Designing a helical binder for a SnoaL-like protein

How can a binder cover a sheet on which hydrophobic side chains lie among polar and charged ones? Burying nonpolar surface is generally favorable, but burying a polar group without a partner has a cost. The target here, a SnoaL-like protein from an unclassified Aquimarina, poses this problem to a 92-residue minibinder that meets it mainly through helices 1 and 3. All structures and binding effects described are computed predictions, not measurements.

Target sequence: MKKKPQEVFEDHLKAIEALNPIAVMDNYAADALFVTPEGTYKGKKEILKFYKKILPKLKNFDAKSIRQSMCSNIINLIWFVKNRNVETDIYIIINEKIQYQRCSGIIK

Starting binder: GDEDWEDFKEFIFDELAELAEKLMKEIGKVFNKGKKVTKEEKKALKDIYVDAMQDILKKIKDFPEEDREVAEDFITGLFRDYIDVLEELQKQ

The predicted pose of the binder on its target:
């Protein structure tokens, strides 16, 4: 079954909302690259470590503090986390998987 | 304090989302070509960034300098991130 980039991203968000790091990893390419201000995570094993750390901090996620825009296979997400700054994520989805992700724009 | 910061974030959130959308649309033009990013395409992103910075800073001129500096850093960071996305797309 062939998923469009939007469907891959919707599944990604559902897994995050469920706070399920294993489900989150289902949508990443094996060699995906995730760049953050604190470092780069290469491959699913390293990205899983990131999500195991961050998902407990997202329990009070406020959906109305999320905006997304999409062009072709590139997705930008701008969002707030309670008691945190505005953050952005940029995703590139290739072959039905997240191949590249970048987190940036930390407002103190 | 925190209430002032939350008011600022709500005020600027739509502006930041609009900027991200403009940058996304420009990158989409490059990706659909499937080829090397040109100097003109990078300039188009820079022009969007410069225009957005000028426009947003005017709209927030009455907010505290601390808040205005955070917005400037966010806008600059977003531009840098989209340049990096363009470079990553060339590797695909």
């Amino acid at each position: 079954m062939k998923k469009k980039p939007q469907e891959v991203f919707e599944d990604h968000l559902k897994a995050i909302e469920a706070l399920n790091p294993i489900a989150v990893m289902d949508n990443y390419a094996a060699d995906a690259l995730f760049v953050t201000p604190e470092g780069t995570y290469k491959g699913k094993k390293e990205i899983l470590k990131f999500y195991k750390k961050i998902l407990p901090k997202l329990k009070n996620f406020d959906a109305k503090s999320i905006r997304q825009s999409m062009c072709s296979n590139i997705i930008n997400l701008i969002w707030f986390v309670k008691n945190r700054n505005v953050e952005t994520d940029i995703y590139i989805i290739i072959n039905e998987k997240i191949q590249y992700q970048r987190c940036s724009g930390i407002i103190k | 304090g925190d209430e002032d910061w939350e008011d600022f974030k709500e005020f600027i959130f739509d502006e930041l989302a609009e900027l991200a959308e403009k940058l996304m649309k420009e990158i989409g033009k490059v990706f659909n070509k499937g080829k090397k990013v040109t100097k003109e395409e990078k300039k188009a992103l820079k022009d969007i960034y410069v225009d957005a910075m000028q426009d947003i800073l005017k709209k927030i001129k009455d907010f505290p300098e601390e808040d205005r500096e955070v917005a400037e850093d966010f806008i600059t960071g977003l531009f840098r991130d989209y340049i990096d996305v363009l470079e990553e797309l060339q590797k695909q």

Each mutant is made from, and compared with, the template, meaning the best design so far. Replacements are always in the binder.

How does M24->Y in helix 1 fare?

Result: It scores far below the template. Binder M24 lies against target M70, C71, I74, I75 and N76, whereas the tyrosine mutant cannot be placed reliably. A flexible methionine probably fits this spot in a way that a rigid ring cannot.

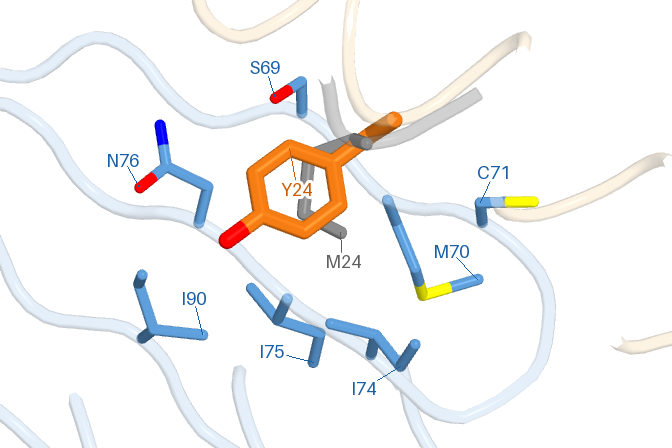
M24->Y near target M70, C71, I74 and N76, with the old side chain gray, the new one orange and target residues blue. Here and below, any dashes link polar atoms that lie close in one sampled model; the discussion ignores those that don't recur across predictions.

What does E6->V in helix 1 do?

Result: The mutant underperforms in silico. The glutamate only grazes target F80, and valine makes no lasting contact. The contacts do not explain the drop, though valine's low helix propensity may contribute.

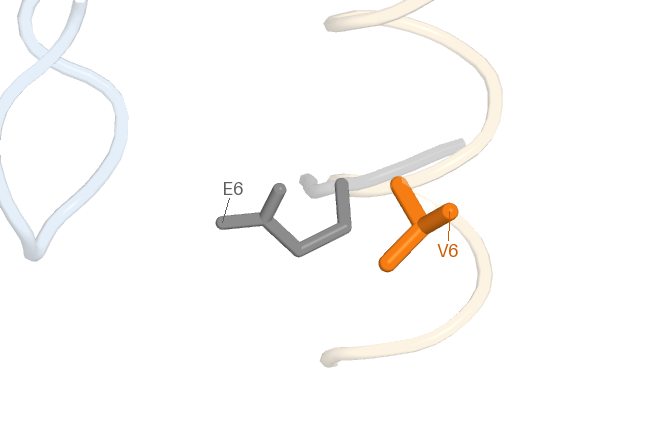
E6->V, with the old binder overlaid on the new pose and no target residue near enough to draw.

What happens with M24->E?

Result: It is predicted to be damaging. Glutamate hydrogen-bonds to target S69 and the backbone of M70, C71 and N76, while binder L78 loses target T88. The new bonds apparently do not repay burying a charge and giving up methionine's nonpolar fit.

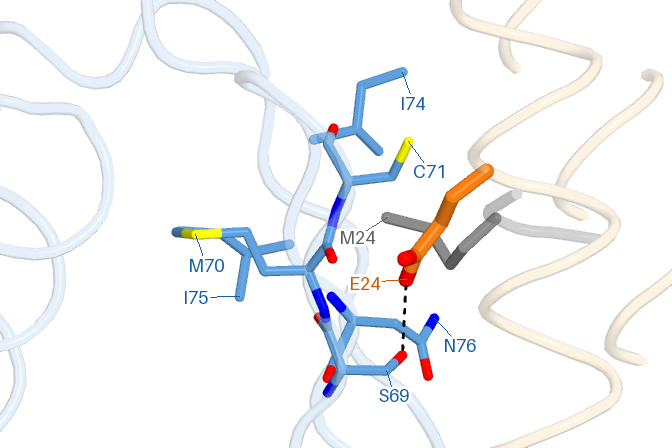
M24->E beside target S69, M70, C71 and N76.

How does L89->K in helix 3 compare?

Result: It ranks level with the template and is not kept. Leucine touches target I74 and I92, while lysine finds no stable partner, suggesting that this hydrophobic contact contributes little.

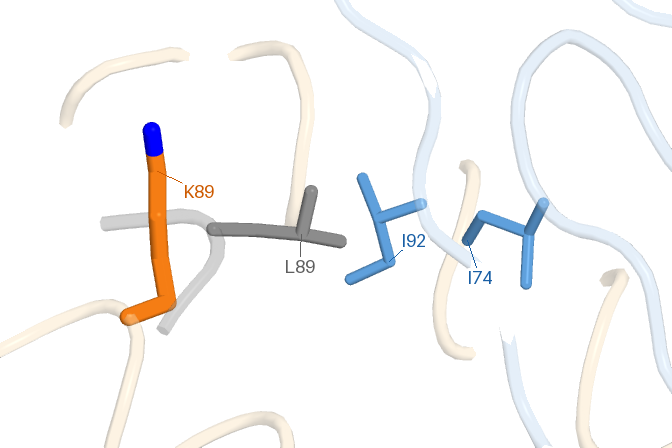
L89->K with target I74 and I92.

What follows from pairing M24->W with F74->M in helix 3?

Result: The pair ranks far lower, and no dependable complex is predicted. In the template, binder M24 occupies the patch around target C71 and binder F74 rests on target V86 and T88. Crowding by tryptophan would echo the tyrosine result, but the two effects cannot be separated.

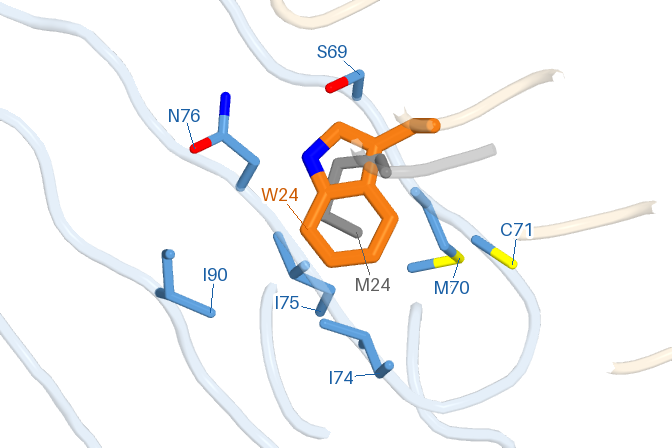
M24->W near target M70, C71, I74 and N76.

What is the effect of Y82->K in helix 3?

Result: The mutant scores below the template. Like tyrosine, lysine hydrogen-bonds to target N76 and touches I90. With the partners unchanged, the inference is that a broad, neutral ring covers them better than a charged chain.

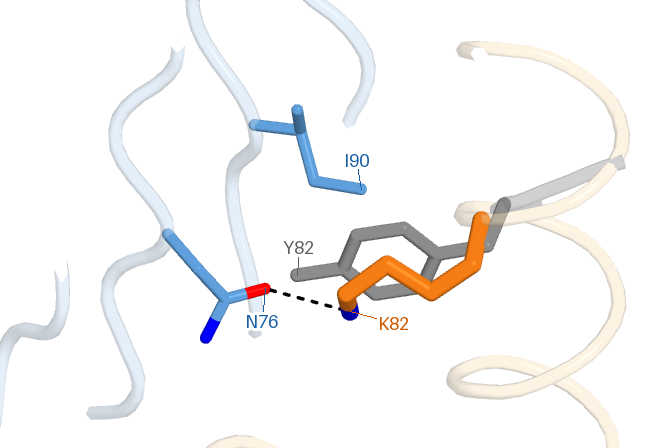
Y82->K with target N76 and I90.

How do I27->F in helix 1 and L89->I perform together?

Result: They are predicted to be tolerated, without a gain, and are not retained. Binder F27 keeps target I74 and adds I92, while position 89 moves from those residues to Y100. Binder V85 loses target I90 and other contacts appear along helix 3, so the interface seems to rearrange without improving.

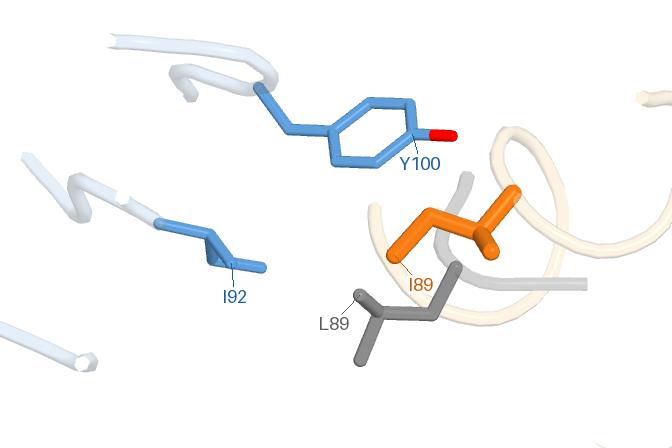
L89->I with target I92 and Y100, the old binder overlaid on the new pose.

What comes of A20->K with E21->A in helix 1?

Result: This mutant greatly underperforms in silico and has no trustworthy binding arrangement. Binder A20 lightly contacts target N76 and I78, and E21 lies on S69. Lysine may be too large for the space facing the sheet, although neither replacement is tested alone.

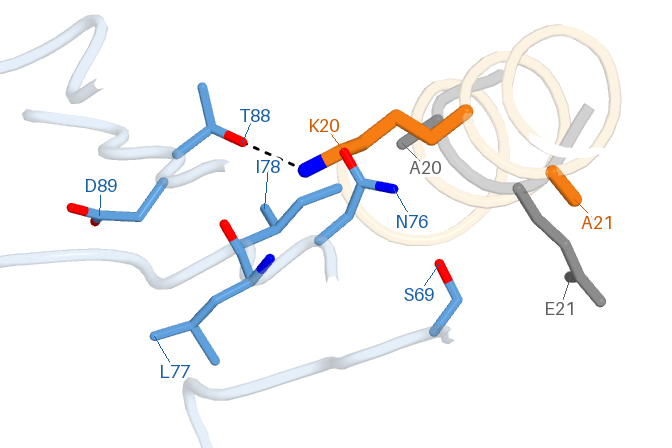
A20->K and E21->A near target S69, N76 and I78.

How does A17->W in helix 1 rank?

Result: It ranks lower. Alanine sits against target R67, and tryptophan extends to Q68, S69 and I78 as well, while binder F31 picks up target S72. The wider contact does not help, perhaps because the large ring disturbs how the helix sits.

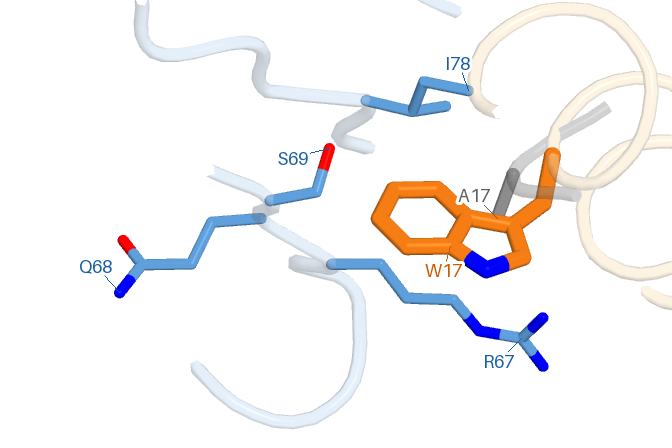
A17->W with target R67, Q68, S69 and I78.

What does Q92->E at the binder's C-terminus do?

Result: The score is essentially unchanged, and the template stays. Glutamine only brushes target I94 and glutamate makes no persistent contact, as might be expected for a peripheral position.

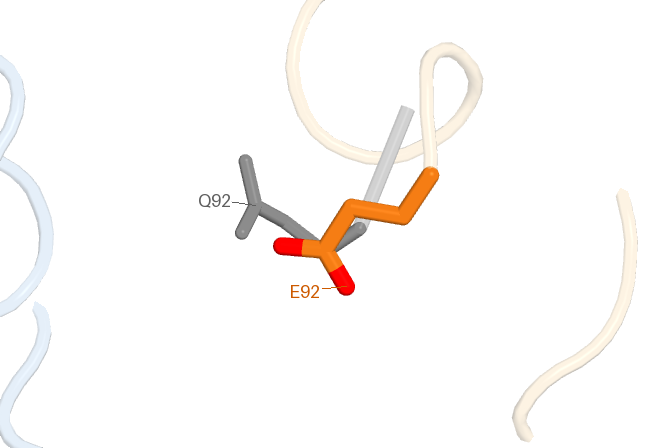
Q92->E, with the old binder overlaid on the new pose and no target residue within drawing range.

What happens when F31->S in a loop accompanies V85->N in helix 3?

Result: The combination is predicted to be severely damaging, leaving the binder's placement uncertain. Binder F31 skims target S72 and N73, and V85 rests on I90. Both replacements trade nonpolar side chains for polar ones, which could weaken either the interface or the binder's own fold.

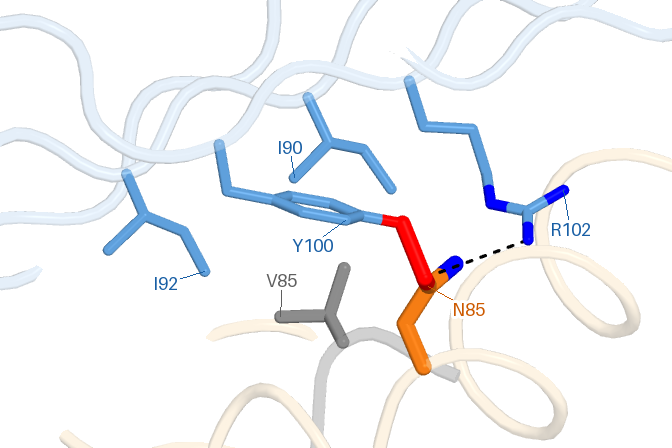
V85->N near target I90, I92, Y100 and R102.

How does F13->L in helix 1 fare?

Result: It outperforms the template in silico and is carried forward. Leucine keeps phenylalanine's partners, target S65, R67, I78 and F80. Binder I12 now reaches target F80, L16 reaches I78, and F74 exchanges T88 for N85. The smaller hydrophobic side chain may let the helix settle closer to the sheet.

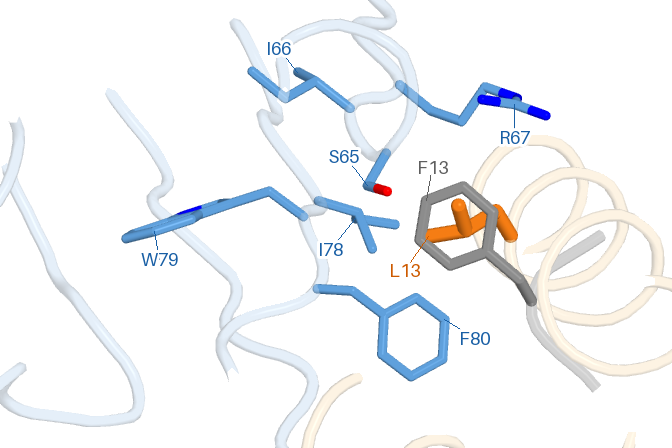
F13->L with target S65, R67, I78 and F80.

What is the outcome of E21->M with V85->I?

Result: The pair scores on a par with the F13->L template and is dropped. Methionine adds target M70 to the S69 contact, and isoleucine adds Y100 to I90. Elsewhere, contacts form around target I74, but binder L16 loses target I78 and K9 loses a hydrogen bond to S65. The gains and losses may cancel.

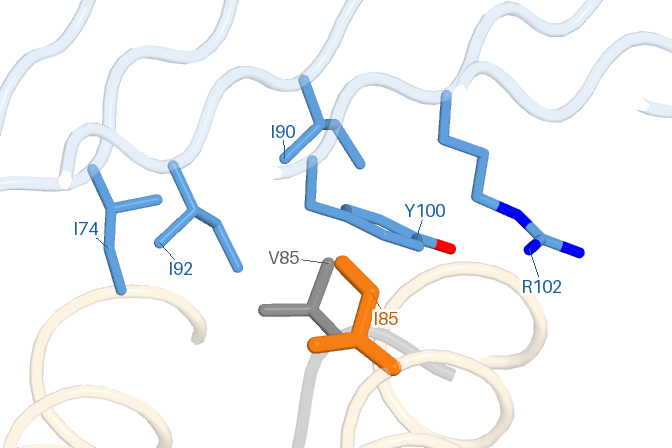
V85->I among target I74, I90, I92 and Y100.

How do L13->D and E88->L in helix 3 compare with the template?

Result: Together they rank much lower, with no reliable model of the complex. Binder L13 lies against target I78 and F80, and E88 against I92 and Y100. Aspartate probably suits that hydrophobic spot in helix 1 poorly, even with target R67 nearby, but E88->L may share the responsibility.

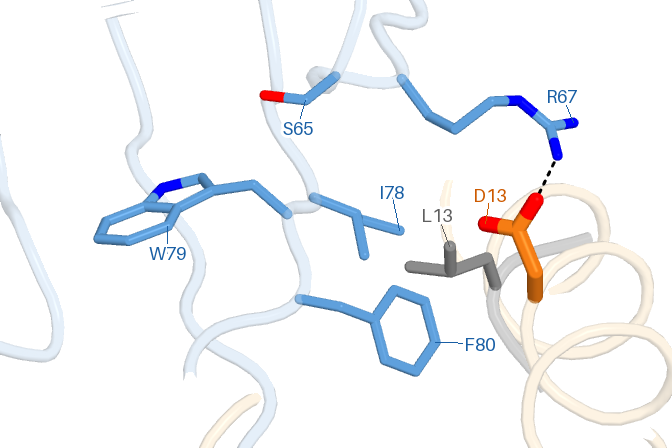
L13->D near target S65, R67, I78 and F80.

What do E21->L and D81->Q in helix 3 do together?

Result: They are predicted to be advantageous, and both join F13->L in the template. Leucine only skims target S69, M70 and C71, where glutamate rested on S69. Glutamine gives up aspartate's salt bridge to target R102, hydrogen bond to T88 and contact with I90, and lies along R102 and S104. Binder W5 gains target N83, including a backbone hydrogen bond, and L16 gains V86. Shedding negative charges may make burial cheaper, but neither replacement can be credited alone.

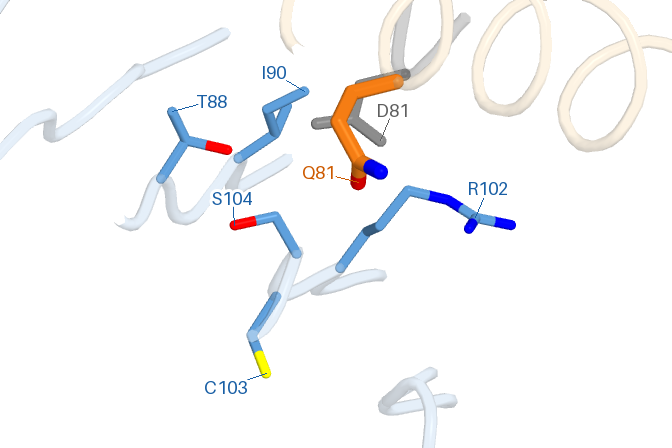
D81->Q with target T88, I90, R102 and S104.

What is the effect of Y82->N?

Result: It scores far below the new template. Asparagine loses the hydrogen bond to target N76 and hardly reaches N76 or I90, while binder L16 loses target V86. Taken with the lysine mutant, this suggests that position 82 needs both reach and a broad nonpolar surface.

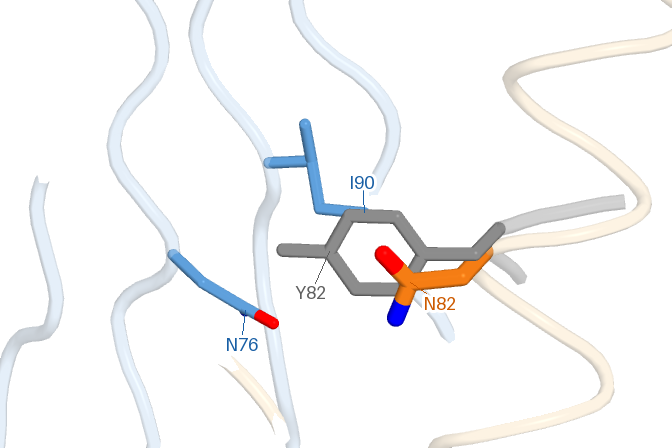
Y82->N with target N76 and I90.

How does I12->A in helix 1 fare alongside Q81->R?

Result: The mutant underperforms in silico by a wide margin. Alanine keeps only a trace of isoleucine's contact with target F80, and arginine stays against R102 but loses S104. Binder W5 also loses target N83, and L16 loses I78. Reduced hydrophobic cover and repulsion between the arginines are both plausible causes.

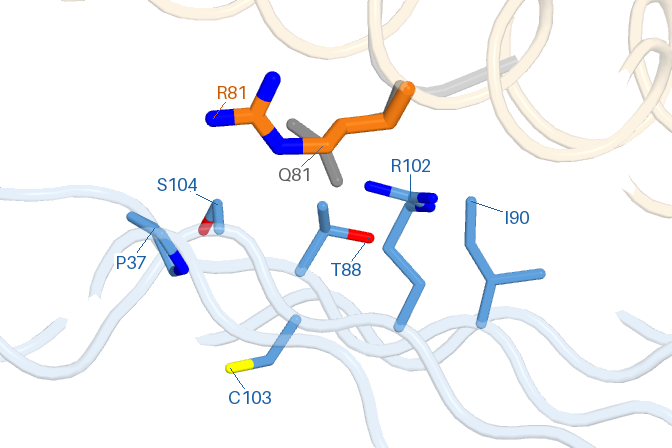
Q81->R near target T88, I90, R102 and S104.

What follows from F31->D with Q92->A?

Result: The pair ranks lower and is discarded. Binder F31 touches target I74 in this template, and aspartate does not. Position 92 has no stable partner before or after. Binder M24 also loses target I75, and W5 loses N83. Removing the ring is the likelier cause, though it is not isolated.

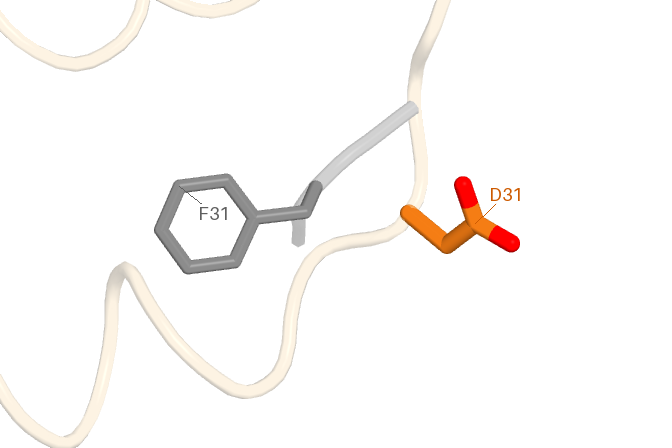
F31->D, with the old binder overlaid on the new pose and no target residue close enough to show.

The best design overall carries F13->L, E21->L and D81->Q. It ranks far higher than the starting binder, and its interface is predicted with confidence.

Final binder: GDEDWEDFKEFILDELAELALKLMKEIGKVFNKGKKVTKEEKKALKDIYVDAMQDILKKIKDFPEEDREVAEDFITGLFRQYIDVLEELQKQ

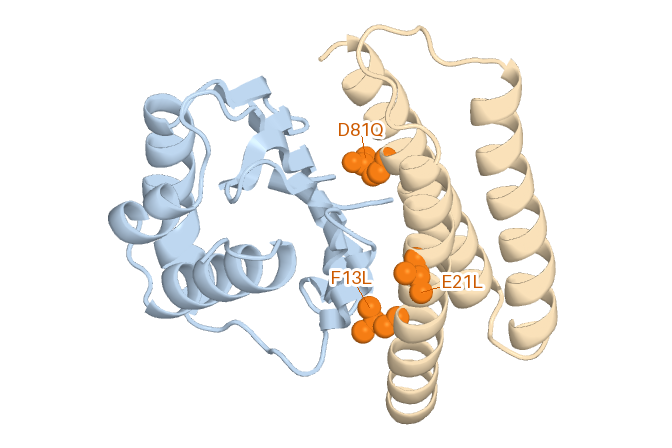
The final complex, with the target pale blue, the binder pale orange and side chains that differ from the start as orange spheres.

What does this target want from a binder? Along helix 1, the predictions favor well-fitted nonpolar side chains over sheer bulk: methionine at 24 against target M70, C71 and I74 to N76, leucine at 13 against I78 and F80, and alanine over tryptophan at 17. Paired replacements give weaker support for keeping A20 small and I12 and F31 hydrophobic.

Along helix 3, they favor tyrosine at 82, which both hydrogen-bonds to target N76 and covers I90. With less certainty, they favor valine or isoleucine at 85 and neutral glutamine at 81, the latter together with leucine at 21. Binder E10 and D14 form modelled salt bridges with target R67, as do D67 with R84 and D84 with R102, though none is tested by replacement. Positions 89 and 92 appear permissive.

The predictions disfavor rings or a negative charge at 24, lysine or asparagine at 82, and valine at 6. They also suggest avoiding aspartate at 13 and arginine facing target R102, although those two appear only in pairs.